Interviewer: The target is the type I restriction enzyme R protein N-terminal domain-containing protein from Saprospirales: MEINIDLLRYKDQLRVKRQADKRLIFDRIRKKWLVLQPEEMVRQLILEYLLQERGYNSNRISMERGLKVNTLDRRFDLLVYDKEVKPYLLIECKAPQVKISQAVFEQVSWYNSSLQVPYLMVTNGRENYCCWMDYEAKSYRFLDAVPDPG

The starting minibinder is: MIELLLELFDEFQEFLEEAKEEYKKNGGDGYLSLYIDAKEILIEIKIFKQELKENRKKNPDDFKEKYKEFLEELKEFLEEFKEELKEYEKQ

Here is the predicted structure of the unmutated complex.
Amino acid sequence: MEINIDLLRYKDQLRVKRQADKRLIFDRIRKKWLVLQPEEMVRQLILEYLLQERGYNSNRISMERGLKVNTLDRRFDLLVYDKEVKPYLLIECKAPQVKISQAVFEQVSWYNSSLQVPYLMVTNGRENYCCWMDYEAKSYRFLDAVPDPG
Amino acid sequence: MIELLLELFDEFQEFLEEAKEEYKKNGGDGYLSLYIDAKEILIEIKIFKQELKENRKKNPDDFKEKYKEFLEELKEFLEEFKEELKEYEKQ
Repeated sequence: MEINIDLLRYKDQLRVKRQADKRLIFDRIRKKWLVLQPEEMVRQLILEYLLQERGYNSNRISMERGLKVNTLDRRFDLLVYDKEVKPYLLIECKAPQVKISQAVFEQVSWYNSSLQVPYLMVTNGRENYCCWMDYEAKSYRFLDAVPDPG
Repeated sequence: MIELLLELFDEFQEFLEEAKEEYKKNGGDGYLSLYIDAKEILIEIKIFKQELKENRKKNPDDFKEKYKEFLEELKEFLEEFKEELKEYEKQ
């Protein structure tokens, strides 16, 4: 079950510049300029959607882990905390050309087992899926909207 | 070797509780940021501990250098967090 979000509506909110032979995009959470790649654009668009449309608090959104151990894969793209500072919504972003498949959900679910977030989202910028996770019942259900801030 | 990781875990846990109490008392984005960073690092330590247990039957030499790098990075973060907390307390 898919959630329809017009993420391109927030494109004008993105800060983009050219430097030498590459394009950069500003990440307002990490406060730094990143090389603009398709997946990064999706990440920044979903961030703006959360902030501007869904009322999420930027101070409770984390992007990337704080540790920089070489060769370890990143484990999440965005992690949102609730008002009690508990993991609340985990978002995995893919480049627009990447089809969202069961393999993507399995990867995110494996990682999520350590965090125990109640909500899980996967997006490629065109397709958006969000689930509520019931760890006691070992089940989940797809939602028709991104959850409200916790 | 794993005892060093557990000692760092305990120090981050103590730091997390201190940052949490300062956030409750004073508010402010700085204390909240430190609190969240500590929570994420504790999660990373738990994940790394599990990976260490899962991978000890594989090539342990390959993991040994990553373990040393991980410990050094944790020590650096802990010192940085302690310094940052002290700066907030002066304000």

Where do they meet?

Designer: The binder's second helix crosses target Asn59, Ser62, Tyr81, Val85 and Leu115, while its third lies along the target loop bearing Leu67 and Val69. Structures and outcomes here come from computational prediction, not experiment.

Interviewer: Each step alters the template, the best binder so far. What does Glu40Ser do?

Designer: It outperforms the start in silico and becomes the template. Serine keeps this second-helix position's hydrogen bonds to target Ser62 and Tyr81, without pressing against the tyrosine. A small, uncharged polar group probably fits more easily.

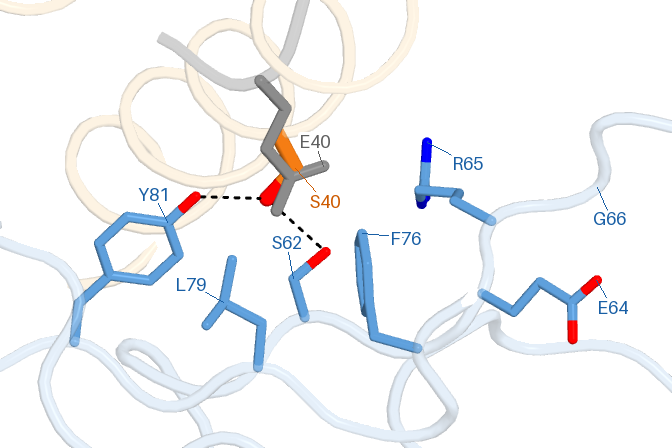
Glu40Ser near target Ser62 and Tyr81, with the old side chain gray, the new orange and target residues blue. Throughout, dashed lines are the polar contacts of just the one model drawn; only those that persist from model to model count as bonds in the text.

Interviewer: And Tyr23Trp with Lys39Ile?

Designer: The pair underperforms badly in silico and is dropped. First-helix Tyr23 only grazes target Arg60, whereas Lys39 lies against target Tyr81 and hydrogen-bonds to Val85's backbone. Isoleucine's side chain cannot make that bond, but no reliable pose emerges, and either substitution could be responsible.

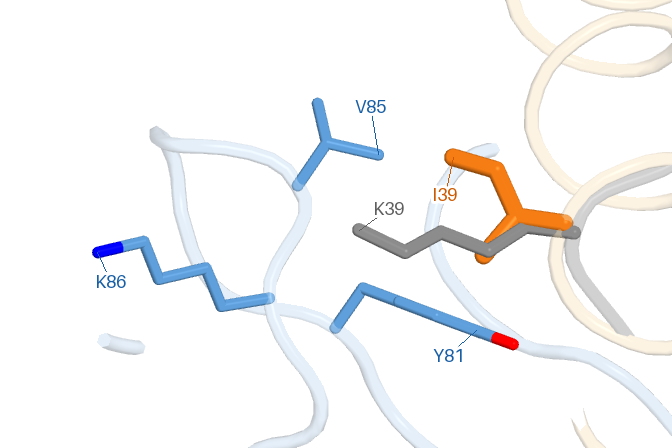
Lys39Ile near target Tyr81, Val85 and Lys86.

Interviewer: What about Glu44Phe?

Designer: It outperforms the template in silico and is kept. Glutamate touches target Leu67 and Phe76; phenylalanine meets Glu64, Leu67 and Arg75. A ring may suit this partly greasy patch better than a charge.

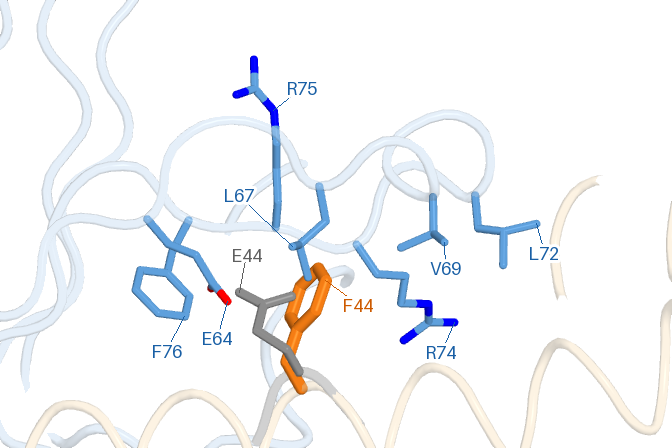
Glu44Phe near target Glu64, Leu67, Arg75 and Phe76.

Interviewer: Tyr35Glu together with Lys66Ile?

Designer: They underperform severely in silico, so neither stays. The template's Tyr35 covers target Val85, and third-helix Lys66 hydrogen-bonds to target Thr71. Putting a charge beside valine may be costly, but without a dependable pose or separate tests, that is conjecture.

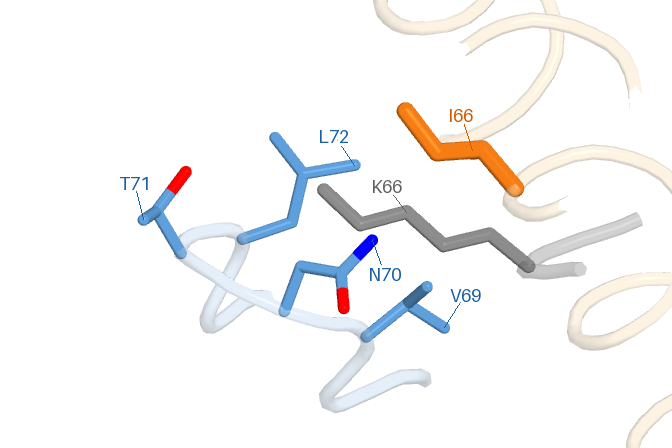
Lys66Ile near target Val69 and Thr71.

Interviewer: How does Ile47Phe fare?

Designer: It ties in silico, so isoleucine remains. Both rest against target Arg74, and the ring also reaches Leu115, to no evident benefit.

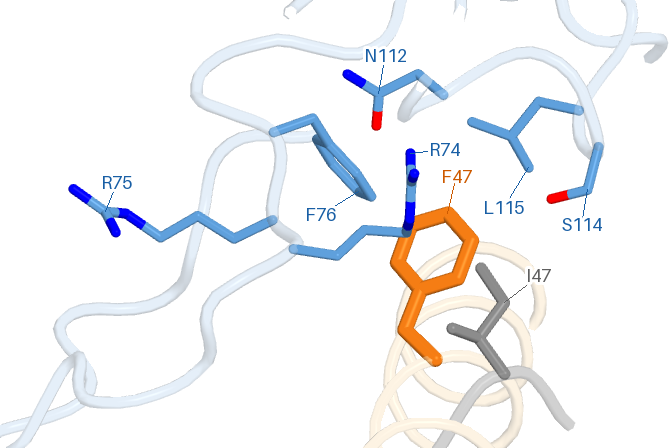
Ile47Phe near target Arg74 and Leu115.

Interviewer: And Phe44Tyr?

Designer: It matches the template in silico and is not adopted. Tyrosine keeps target Leu67, trades Glu64 and Arg75 for Phe76, and hydrogen-bonds to Phe76's backbone. That bond may merely repay the cost of taking the hydroxyl out of water.

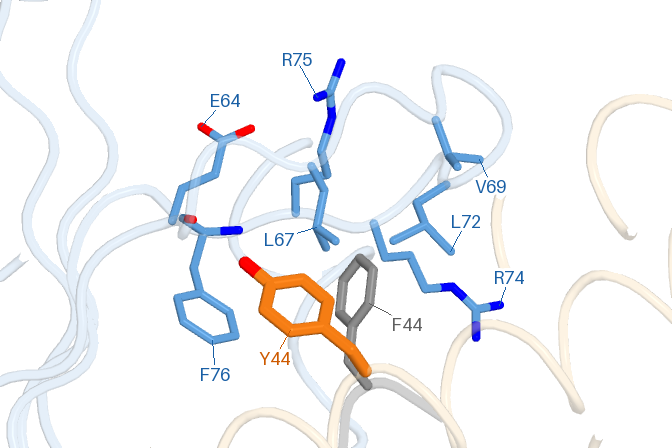
Phe44Tyr near target Leu67 and Phe76.

Interviewer: What happens with Asp37Asn and Lys66Leu?

Designer: Together they outperform the template in silico, and both carry forward. Asparagine preserves aspartate's hydrogen bond to target Ser62 without the charge. Leucine gives up lysine's bond to target Thr71 but nestles against it and Val69, a plausible hydrophobic match. Neither can claim the gain alone.

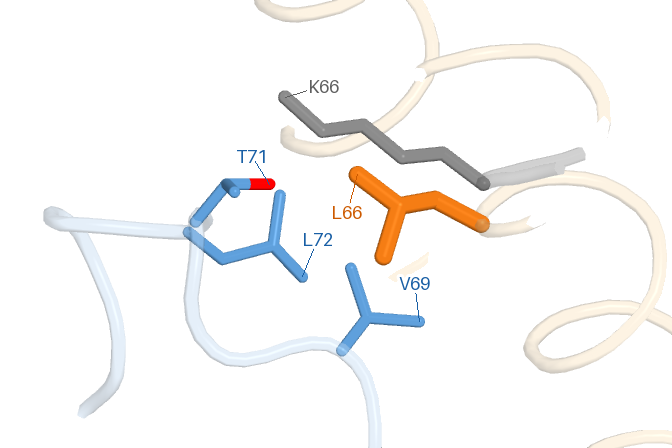
Lys66Leu near target Val69, Thr71 and Leu72.

Interviewer: Asp29Glu?

Designer: The result is level in silico, and aspartate stays. The longer side chain retains the hydrogen bond to target Asn59 and adds one to Asn57, while binder Leu66 loses target Thr71. Water probably competes for such bonds, limiting their value.

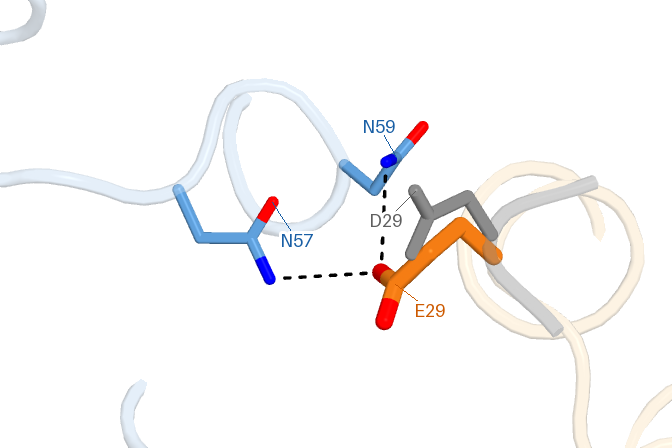
Asp29Glu near target Asn57 and Asn59.

Interviewer: What does Ile47Phe do on this template?

Designer: It ties again in silico and is left out. Isoleucine now just brushes target Arg74, while phenylalanine lies against Arg74, Arg75 and Leu115. Binder Leu66 loses target Thr71, possibly offsetting the broader contact.

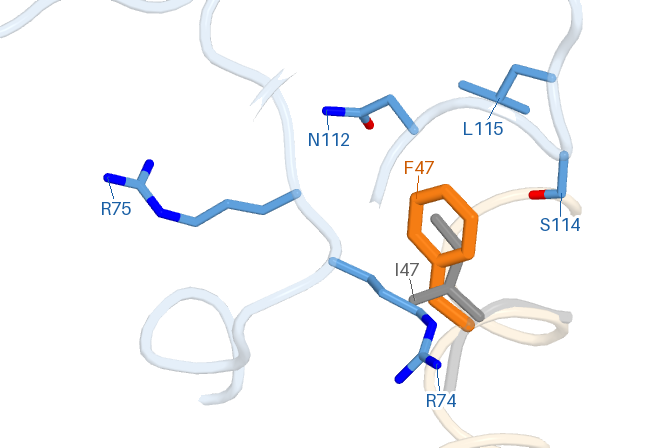
Ile47Phe near target Arg74, Arg75 and Leu115.

Interviewer: Leu32Trp, Ile36Val and Phe48Asn together?

Designer: This set underperforms sharply in silico and is discarded. In the template, Leu32 touches target Asn59 and Arg60, Ile36 spans Arg60, Ser62, Tyr81 and Val85, and Phe48 covers Leu72. Tryptophan might crowd its neighbors, or asparagine might leave Leu72 exposed, but the placement is too uncertain to say.

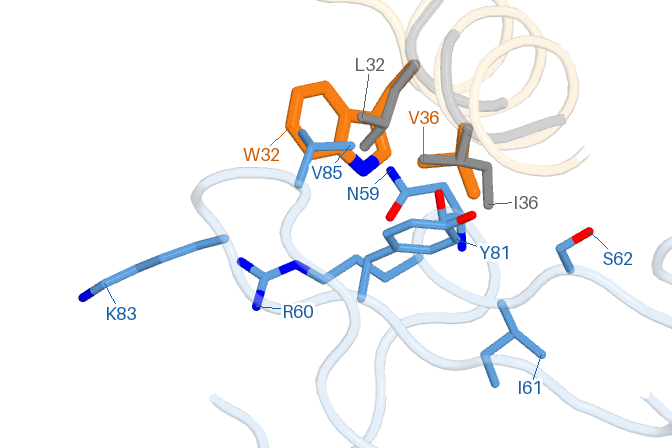
Ile36Val and Leu32Trp near target Asn59, Arg60 and Tyr81.

Interviewer: What about Asp29Thr, Phe48Met and Glu80Asp?

Designer: They underperform in silico, and the template stands. Threonine loses the hydrogen bond to target Asn59, methionine still touches target Leu72, and the shorter third-helix Asp80 loses the salt bridge to target Arg65. That helix also sheds contacts with target Lys68 and Val69. Any of these changes could contribute.

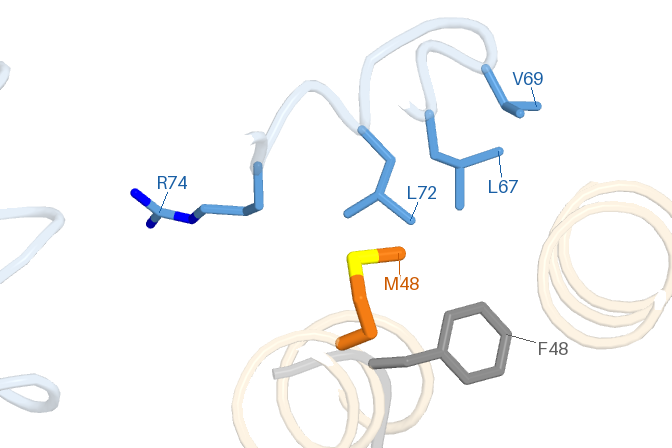
Phe48Met near target Leu67, Val69 and Leu72.

Interviewer: And Ile36Val alone?

Designer: It outperforms the template in silico and is retained. Valine keeps target Arg60 and Tyr81 while releasing Ser62 and Val85. Less bulk may let the helix settle, though the contacts don't establish that. The earlier setback with valine therefore probably involves its companions.

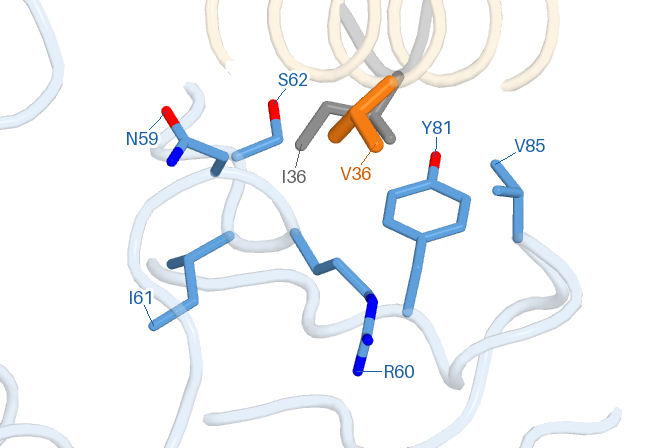
Ile36Val near target Arg60, Ser62, Tyr81 and Val85.

Interviewer: Glu51Asp?

Designer: There is no clear difference in silico, so glutamate stays. Either acid touches target Leu72 and forms a salt bridge with Arg74. Aspartate avoids the like charge of target Asp73, apparently a minor relief.

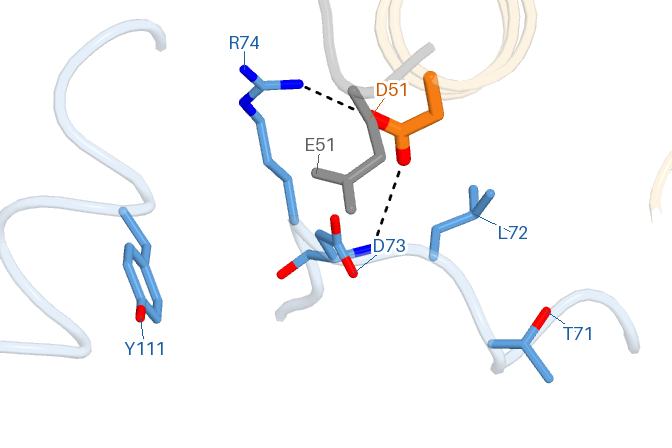
Glu51Asp near target Leu72, Asp73 and Arg74.

Interviewer: How about Ile43Val, Glu54Lys and Glu69Ala?

Designer: The trio underperforms in silico and is set aside. Valine still meets target Leu115, and Ala69 touches target Leu67 where glutamate skimmed Lys68. Lys54 replaces a salt bridge to target Arg74 with like charges side by side. Repulsion is a reasonable suspect, but the pose also shifts and no substitution is isolated.

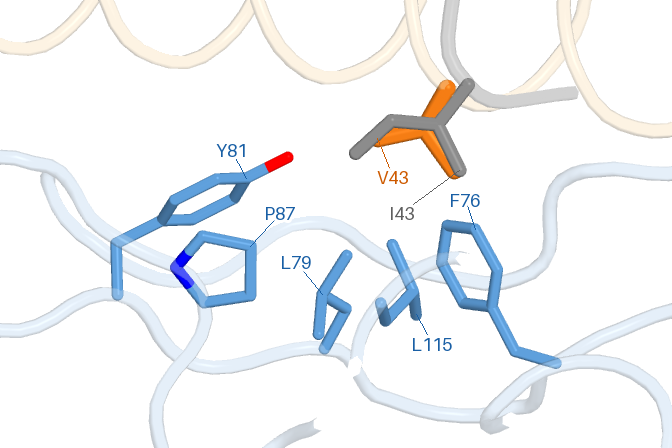
Ile43Val near target Tyr81 and Leu115.

Interviewer: Leu4Glu, Asn26Thr and Phe77Ile?

Designer: These outperform the template in silico, and all are kept. First-helix positions 4 and 26 have no lasting target contact before or after, and Ile77 largely withdraws from target Leu67. At target Asn59, binder Ser33 gains contact while Asp29 loses its hydrogen bond. The contacts leave this gain unexplained.

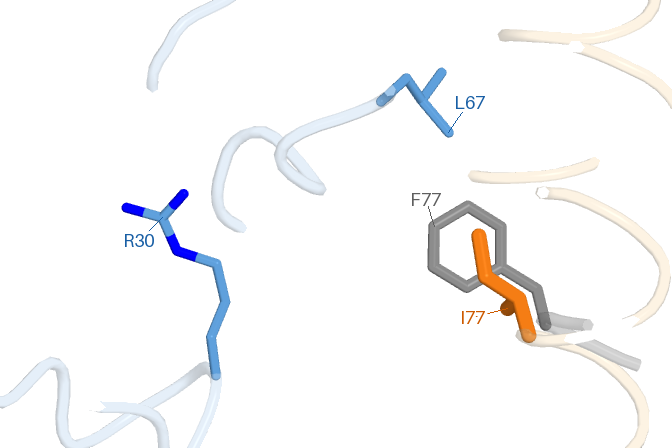
Phe77Ile near target Arg30 and Leu67.

Interviewer: What about Ile41Met with Phe44Glu?

Designer: They draw level in silico and are not adopted. Methionine newly reaches target Arg65, while glutamate leaves target Phe76 for the similarly charged Glu64. A gain may cancel a loss, or the ring may matter less on this template.

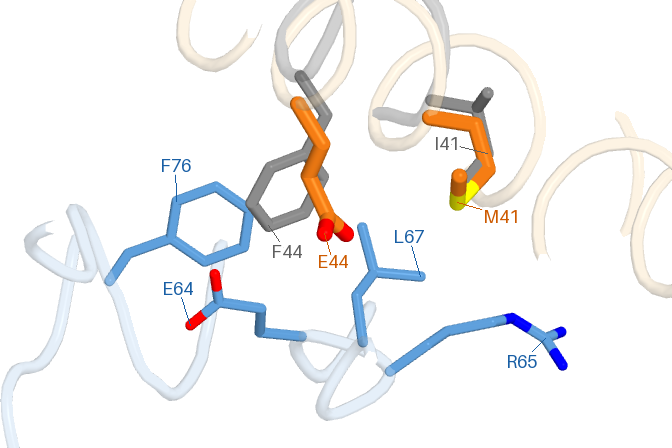
Phe44Glu and Ile41Met near target Glu64, Arg65 and Phe76.

Interviewer: Asp29Glu with Lys53Ala?

Designer: The pair holds even in silico, leaving the template unchanged. Glutamate hydrogen-bonds to target Asn57 and Asn59, where aspartate only touches Asn59. Neither residue at position 53 steadily engages the target.

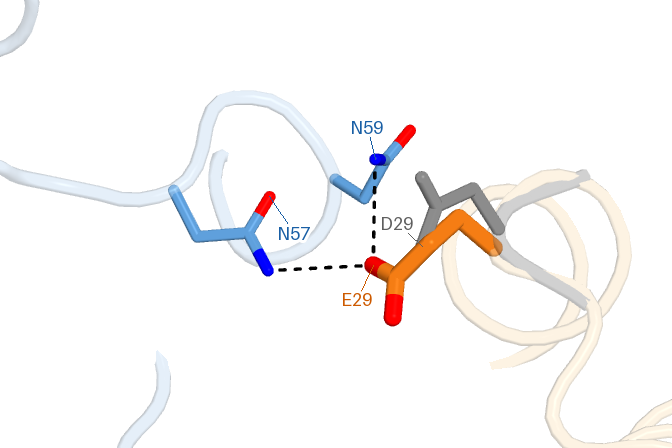
Asp29Glu near target Asn57 and Asn59.

Interviewer: And Asp29Glu by itself here?

Designer: It also ties in silico and is not kept. The same hydrogen bonds form, which suggests they add little and that Lys53Ala was masking no benefit.

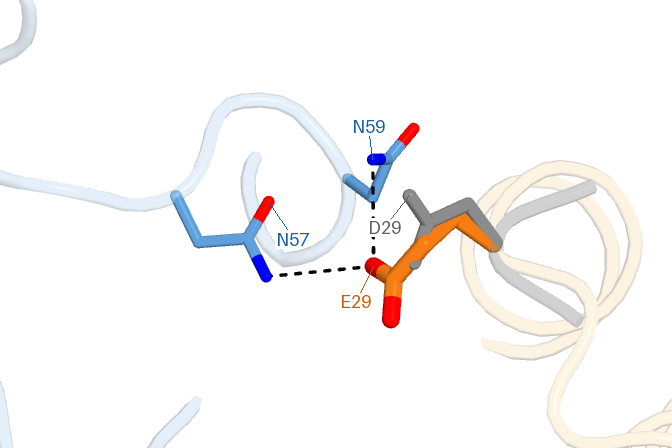
Asp29Glu beside target Asn57 and Asn59.

Interviewer: Which design comes out best?

Designer: The one carrying Leu4Glu, Asn26Thr, Ile36Val, Asp37Asn, Glu40Ser, Glu44Phe, Lys66Leu and Phe77Ile. It far outperforms the start in silico, with a confidently predicted interface: MIEELLELFDEFQEFLEEAKEEYKKTGGDGYLSLYVNAKSILIFIKIFKQELKENRKKNPDDFKELYKEFLEELKEILEEFKEELKEYEKQ

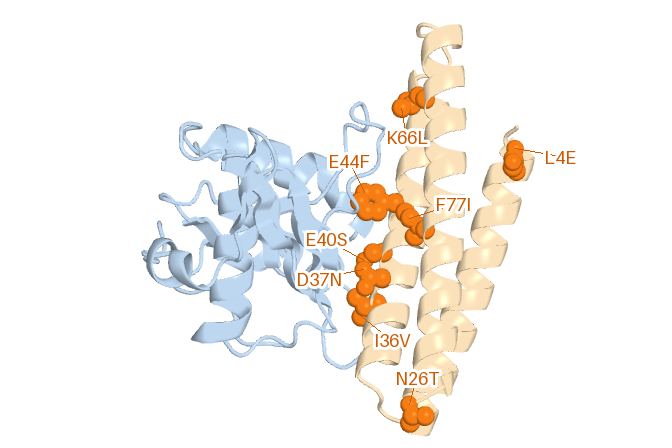
The final complex, with the target pale blue, the binder pale orange and side chains differing from the start as orange spheres.

Interviewer: So what does this target want?

Designer: The predictions favor compact side chains facing target Arg60, Ser62 and Tyr81: valine at binder position 36 and hydrogen-bonding serine at 40. Each helps alone, as does phenylalanine at 44, where tyrosine does about as well and glutamate ties when paired with Met41.

The favored design also uses binder Asn37 and Lys39 for hydrogen bonds to target Ser62 and Val85's backbone. Hydrophobic side chains meet hydrophobic ones: binder Tyr35 with target Val85, Ile43 with Leu115, Phe48 with Leu72, and Leu66 and Phe70 with Val69. Their individual contributions remain unresolved.

Extra bulk at binder position 47 and extra hydrogen bonds at 29 bring no predicted gain. On evidence from combined substitutions only, the predictions discourage positive charge facing target Arg74, shortening binder Glu80, enlarging Leu32, replacing Lys39 with a greasy side chain, and making Tyr35 charged or Phe48 polar.